# Side chains at the interface of a minibinder and a Streptomyces RelE/ParE toxin

The target is a RelE/ParE family toxin from a Streptomyces type II toxin-antitoxin system: MRYTLIWANDTARKLRELRQRDGNAVKPFHDAINGLVRDPRPSAAVRMGGTTSYRLHIGKYRALYEISDSKVSVTVLMIGNTPVR

The starting design is a 67-residue minibinder: MERMIVRVKELSREDFEDLFLLFIFRLGVRNPRIARAAYEFLYDRIFKGGLEEFDFNEGYEEFRRRQ

Predicted structure:
């Protein structure tokens, strides 16, 4: 099953800017996001407890995204460099 | 964006902080005073409101309306 990838909240532009500045670190992160179209719940993703949203963390970058199985879509909600404890 | 229903008892501290960051990300806020107000709004609604569930999008629109 292939999901449609939706970039909300200007996240596509944000990711392009990050690739320009830190392309080597961002590439595997970008690839992991694109992989959500074929596997929206990969082992690297952690469900945010109490929600339908997921956190995907690759290197120093993370994405918050939401899955709609009824629309067969994955929506990227936020991209950032978040502190790990 | 679909409705995001937050189940308060299942929310970790990291999850709360990610919800706050999403809130700020959508607002596009860089003003520290507004960011602090958003944090307090979310904290109060999620932890002090006595609710078992919090509708993120409704909370976001309520906060935005107040600003």

The site combines a hydrophobic patch (target Met48, Leu64, Leu77 and Met78), the basic Arg55 and Arg62, and a loop through Gly49 and Gly50. The binder's first helix lays Leu19, Leu22 and Phe25 on the patch and points Asp15 and Asp18 at the arginines, while its first strand hydrogen-bonds to the loop.

All structures and binding outcomes here are computed, not measured. Each mutant is made from and compared with the template, the best design so far, initially the starting design.

## 1. Leucine 11 to asparagine, aspartate 18 to tryptophan, arginine 26 to glutamine

This mutant underperforms the template in silico. In the template, binder Leu11 grazes target Gly49, Arg26 rests against target Asn9, and Asp18 forms salt bridges with target Arg55 and Arg62. The mutant cannot be placed reliably. Losing the carboxylate is a plausible cause, though the substitutions are not separated here.

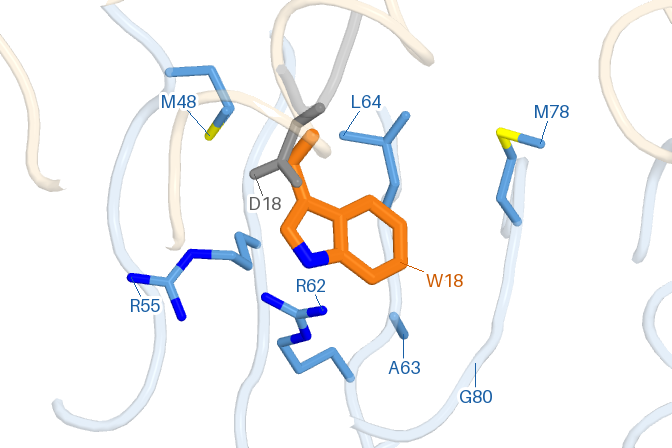
Aspartate 18 to tryptophan near target Arg55 and Arg62, with the old side chain gray, the new one orange and target residues blue. In every panel, a dashed line is a polar contact in that particular model; the text follows the consensus of the predictions, so the two can differ.

## 2. Methionine 1 to glutamate, valine 6 to threonine

The pair gives a poorer predicted binder. Binder Met1 originally lies against target Leu77, and Val6 brushes target Gly50 and Thr51. Both replacements are more polar and may suit these contacts less well, but the new arrangement is uncertain.

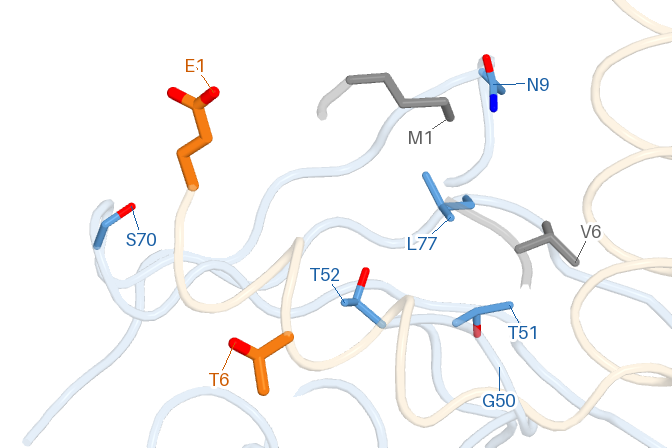
Methionine 1 to glutamate and valine 6 to threonine, overlaid on the template's pose, near target Gly50, Thr51 and Leu77.

## 3. Phenylalanine 25 to tyrosine

Predicted binding is essentially unchanged, and the template stays. Binder Phe25 sits against target Asn9, Thr11 and Met78. Tyrosine keeps the aromatic ring, which may explain the tolerance, although its contacts cannot be assigned with confidence.

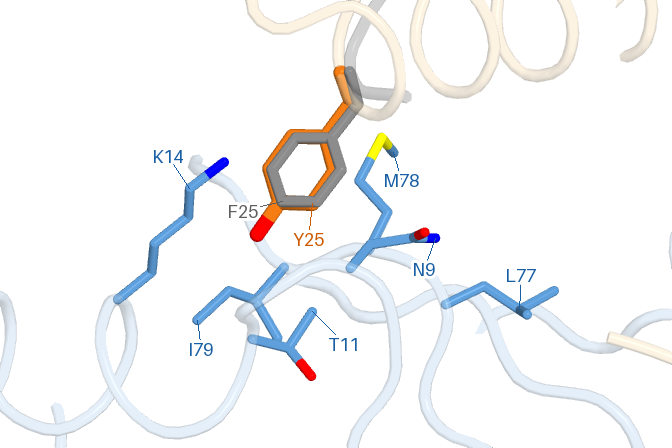
Phenylalanine 25 to tyrosine beside target Asn9, Thr11 and Met78.

## 4. Glutamate 2 to phenylalanine, glutamate 14 to valine

The mutant is about level with the template in silico. Binder Glu2 starts near the like-charged target Glu66, and Glu14 only just reaches target Arg55. Relieving a repulsion might offset losing a weak attraction, but there is no dependable model of the mutant complex to check.

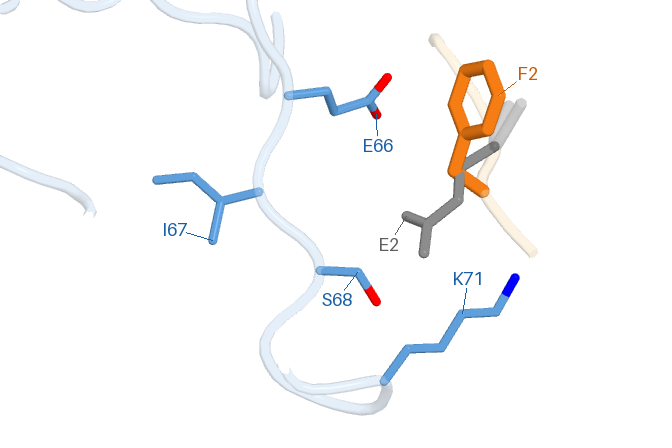
Glutamate 2 to phenylalanine, overlaid on the template's pose, near target Glu66 and Lys71.

## 5. Leucine 21 to glutamine

This is neither a better nor a poorer predicted binder, so leucine stays. Binder Leu21 skims target Arg62 and Met78, whereas glutamine settles against Met78. The closer contact brings no evident gain by itself.

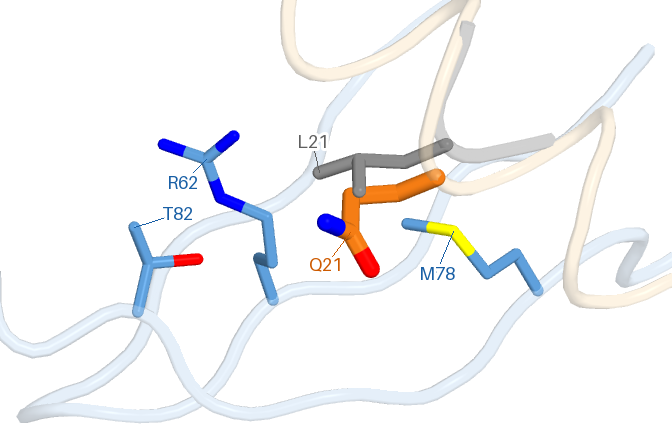
Leucine 21 to glutamine with target Arg62, Met78 and Thr82.

## 6. Aspartate 15 to glutamate

The longer acid underperforms in silico. Binder Asp15 leans on target Met48, hydrogen-bonds to the Gly49 backbone and pairs with Arg55. Glutamate keeps the charge, yet the binder's placement becomes uncertain. The extra methylene probably carries the carboxylate beyond the spot where it can serve both loop and arginine.

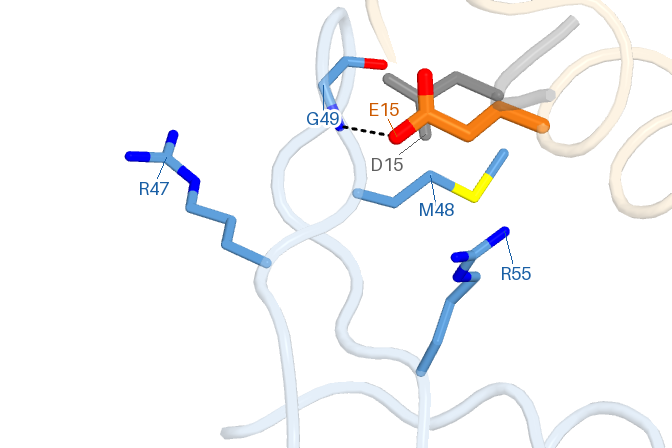
Aspartate 15 to glutamate among target Met48, Gly49 and Arg55.

## 7. Aspartate 18 to glutamine

The result is a poorer predicted binder, with no well-defined position on the target. A neutral amide can form hydrogen bonds but cannot replace the salt bridges to target Arg55 and Arg62. As with tryptophan, the likely problem is the missing charge, though added length may matter too.

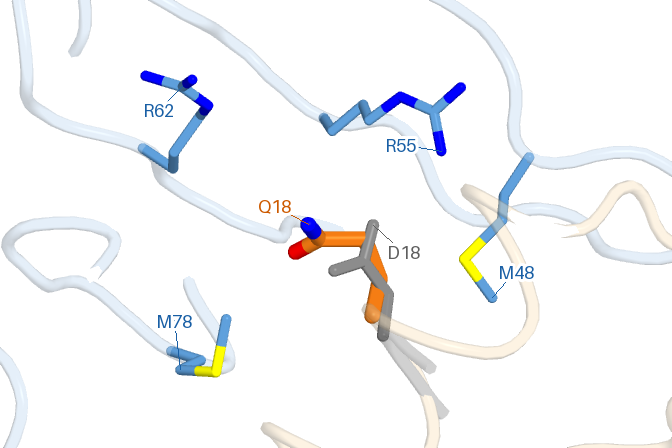
Aspartate 18 to glutamine beside target Arg55 and Arg62.

## 8. Glutamate 2 to serine, glutamate 10 to threonine, aspartate 15 to phenylalanine

Together these underperform in silico, and the new contacts are unresolved. Serine removes the charge near target Glu66, threonine shortens the side chain reaching target Gly50, and phenylalanine cannot form a salt bridge with target Arg55. The last looks costly given mutant 6, but it need not act alone.

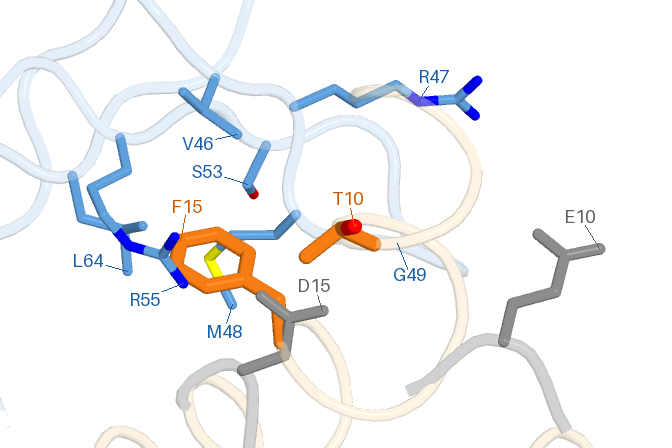
Aspartate 15 to phenylalanine and glutamate 10 to threonine, overlaid on the template's pose, near target Met48, Gly49 and Arg55.

## 9. Glutamate 2 to arginine, glutamate 14 to aspartate

Computed binding hardly moves, and neither substitution is kept. Arginine could turn the repulsion from target Glu66 into attraction, while aspartate retains an acid near target Arg55. The modelled complex is too uncertain to show either pairing.

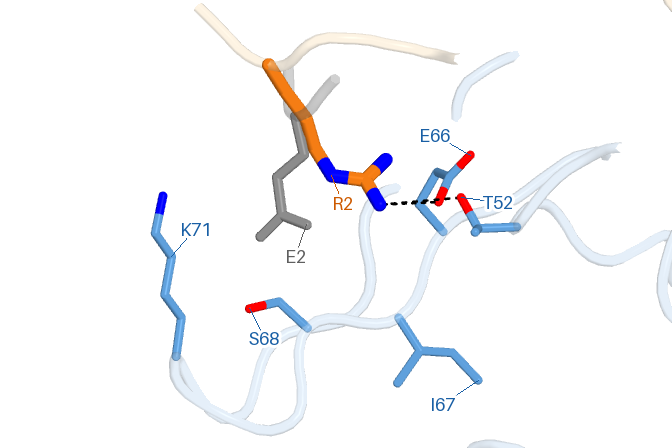
Glutamate 2 to arginine near target Thr52, Glu66 and Lys71.

## 10. Valine 6 to asparagine, aspartate 18 to glutamine

This combination is a poorer predicted binder and cannot be positioned reliably. Binder residue 18 again loses the charge that engages the target arginines, a substitution already harmful alone. Any effect of asparagine near target Gly50 and Thr51 is therefore obscured.

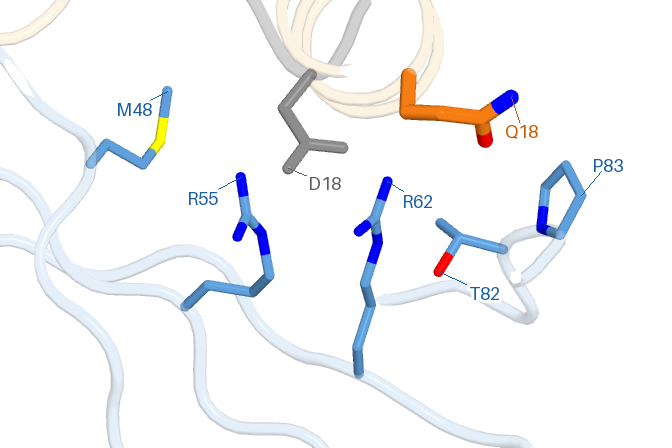
Aspartate 18 to glutamine, overlaid on the template's pose, with target Met48, Arg55 and Arg62.

## 11. Glutamate 10 to threonine

On its own, this substitution underperforms in silico. Binder Glu10 lies against target Gly50 and hydrogen-bonds to its backbone. Short, branched threonine may fail to reach the target or may reshape the binder's loop; the uncertain model cannot distinguish these.

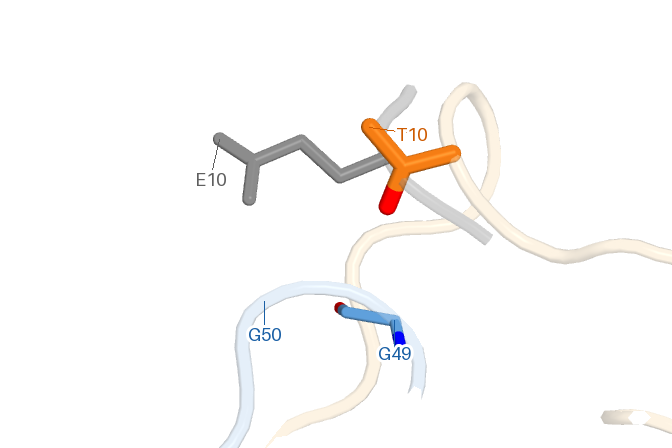
Glutamate 10 to threonine beside target Gly49 and Gly50.

## 12. Glutamate 14 to tyrosine

The mutant roughly matches the template in silico and is not kept. Tyrosine lies against target Arg55, which glutamate scarcely reaches, while binder Glu10 loses its hydrogen bond to target Gly50. The changes may cancel, or that bond may contribute little.

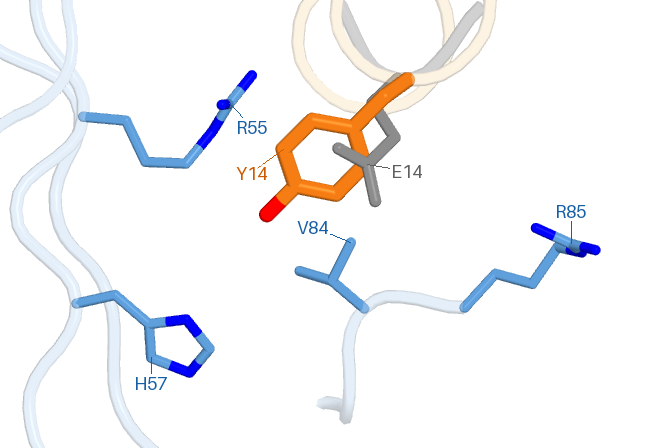
Glutamate 14 to tyrosine with target Arg55 and His57.

## 13. Methionine 4 to leucine, asparagine 31 to serine

This mutant outperforms in silico and becomes the template. Binder Met4 only skirts target Thr51, Ser53, Glu66 and Leu77, whereas Leu4 nestles against Thr51 and Leu64. The binder shifts, bringing Val6 onto target Thr51, Leu22 onto target Ile79 and Phe25 onto target Leu18. Binder Met1 leaves target Leu77, and Glu10 lets go of target Gly50.

Improved hydrophobic fit is a reasonable explanation. Binder residue 31 has no persistent target contact before or after, but an indirect contribution cannot be excluded.

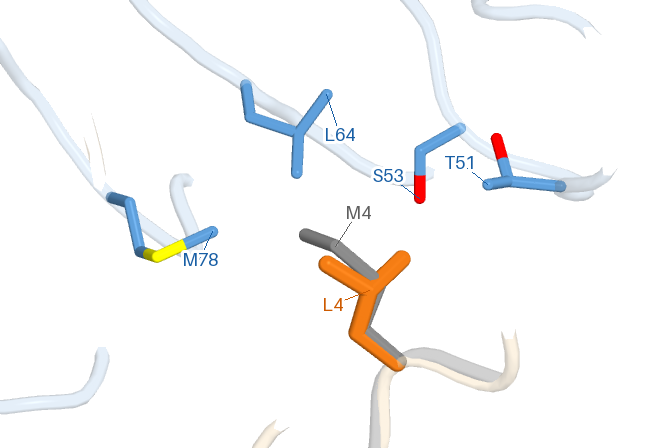
Methionine 4 to leucine, with the earlier binder overlaid on the mutant's pose, near target Thr51 and Leu64.

## 14. Leucine 21 to valine

Valine makes a better predicted binder and is carried forward. In the shifted template, binder Leu21 contacts target Thr82; valine meets Gly80 and Asn81 as well, and binder Glu10 returns to target Gly50. The smaller side chain may let this stretch of the target approach the helix more closely.

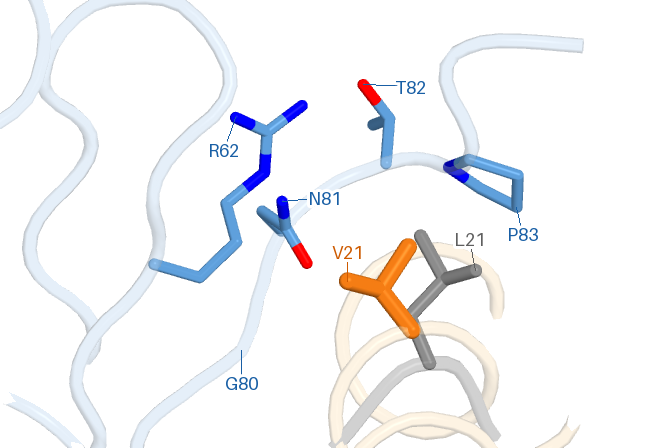
Leucine 21 to valine beside target Gly80, Asn81 and Thr82.

## 15. Glutamate 2 to lysine, valine 21 to glutamine, lysine 48 to asparagine

The mutant underperforms by a wide margin in silico, and its placement is unreliable. In the template, binder Glu2 grazes target Asn9, Val21 fits against target Gly80 through Thr82, and Lys48, on the second helix, has no lasting target contact. Disturbing the valine's fit may account for part of the loss.

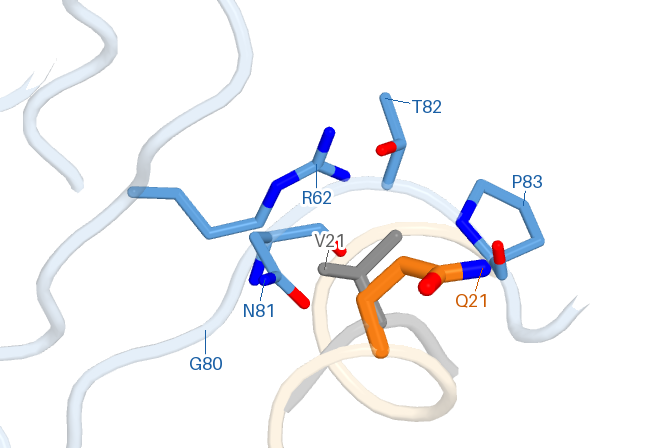
Valine 21 to glutamine with target Gly80, Asn81 and Thr82.

## 16. Glutamate 2 to lysine, valine 21 to glutamine

This is a poorer predicted binder than the template, again without a trustworthy bound position. The longer, polar glutamine may fit badly where valine meets target Gly80 through Thr82. The milder loss suggests that asparagine at binder position 48 adds harm in mutant 15, for reasons the contacts do not reveal.

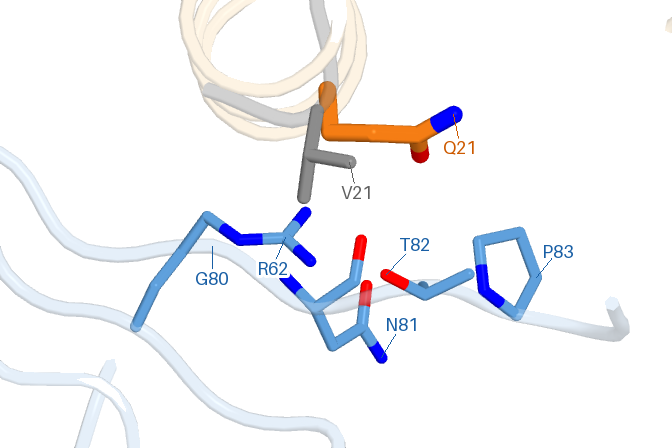
Valine 21 to glutamine near target Arg62 and Gly80 through Pro83.

## 17. Glutamate 2 to lysine, valine 21 to glutamine, isoleucine 24 to leucine

This mutant far outperforms the template in silico, and all three substitutions are kept. The binder shifts: Lys2 forms a salt bridge with target Glu66, and Gln21 rests on target Met78. Binder Ile24 touches target Pro83 in the old pose, but Leu24 has no stable partner on the target. Binder Arg7 gains a main-chain hydrogen bond to target Gly49, and binder Glu10 and Leu11 close around that glycine. Binder Leu4 gives up its packing against target Thr51 and Leu64, as does Val6 against Thr51.

Only Leu24 distinguishes this mutant from the previous one, so it makes the difference in this background. It presumably acts indirectly, perhaps favoring a pose in which the lysine and glutamine find partners.

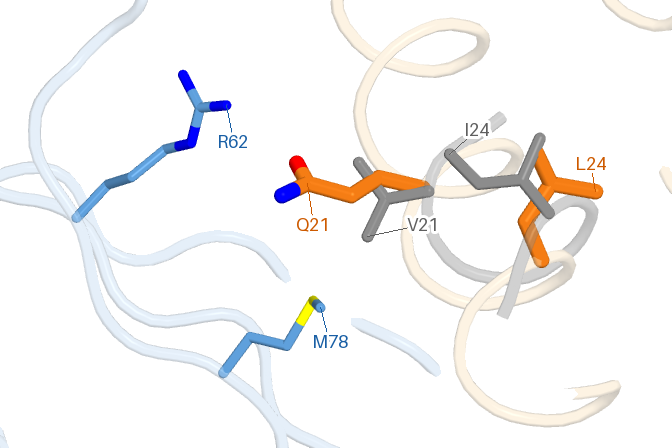
Valine 21 to glutamine and isoleucine 24 to leucine, with the earlier binder overlaid on the mutant's pose, near target Arg62 and Met78.

## 18. Valine 6 to glutamine

Glutamine here makes a far poorer predicted binder. Either side chain only brushes target Gly49 and Thr51, so the local contacts do not explain it. Elsewhere, binder Lys2 loses its salt bridge to target Glu66, and Arg7 and Glu10 lose their hold on target Gly49. New contacts from binder Glu14, Asp18 and Leu19 to target Arg62, Met48 and Thr51, respectively, do not compensate. Beta-branched valine may help keep the strand aligned with the target loop.

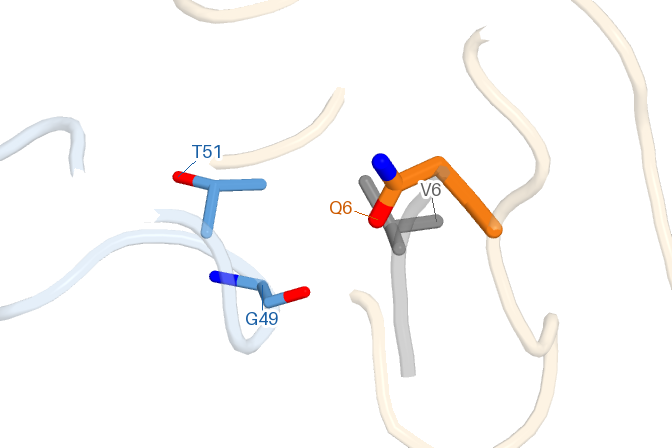
Valine 6 to glutamine beside target Gly49 and Thr51.

## The final design and what the target wants

The best design is mutant 17, a far better predicted binder than the start, with a confidently modelled interface: MKRLIVRVKELSREDFEDLFQLFLFRLGVRSPRIARAAYEFLYDRIFKGGLEEFDFNEGYEEFRRRQ

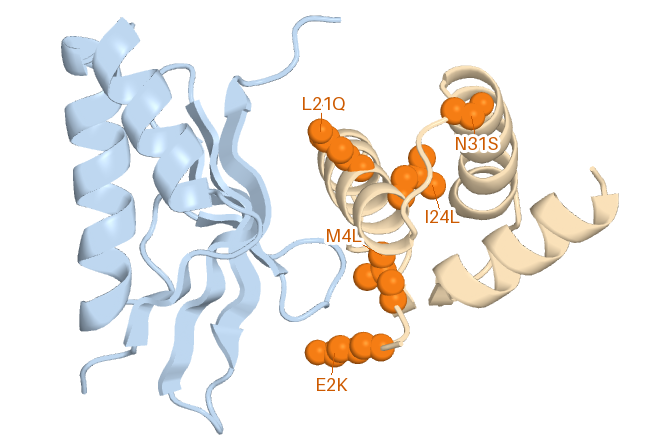
The final complex, with the target pale blue, the binder pale orange and side chains that differ from the start as orange spheres.

Relative to the start, it carries Lys2, Leu4, Gln21, Leu24 and Ser31.

The predictions favor a helix that offers acids to the target's arginines and nonpolar side chains to the adjoining patch. Binder Asp15 pairs with target Arg55, and Asp18 with both Arg55 and Arg62. Binder Glu14 also joins target Arg55, though it tolerates replacement in the starting design. Binder Leu19 covers target Met48, Leu22 covers target Leu64, Leu77 and Met78, and the ring of Phe25 meets target Asn9 and Met78. The two leucines are never varied, so their role rests on modelled contacts alone.

Around this core, the final model places binder Lys2 and Arg26 against target Glu66, and the Arg7 backbone against target Gly49. Lys2 and Gln21 are favored in combination with Leu24, and give no predicted gain without it. The predictions argue against lengthening Asp15, neutralizing Asp18, putting threonine at binder position 10, or replacing Val6 with a polar residue, especially glutamine.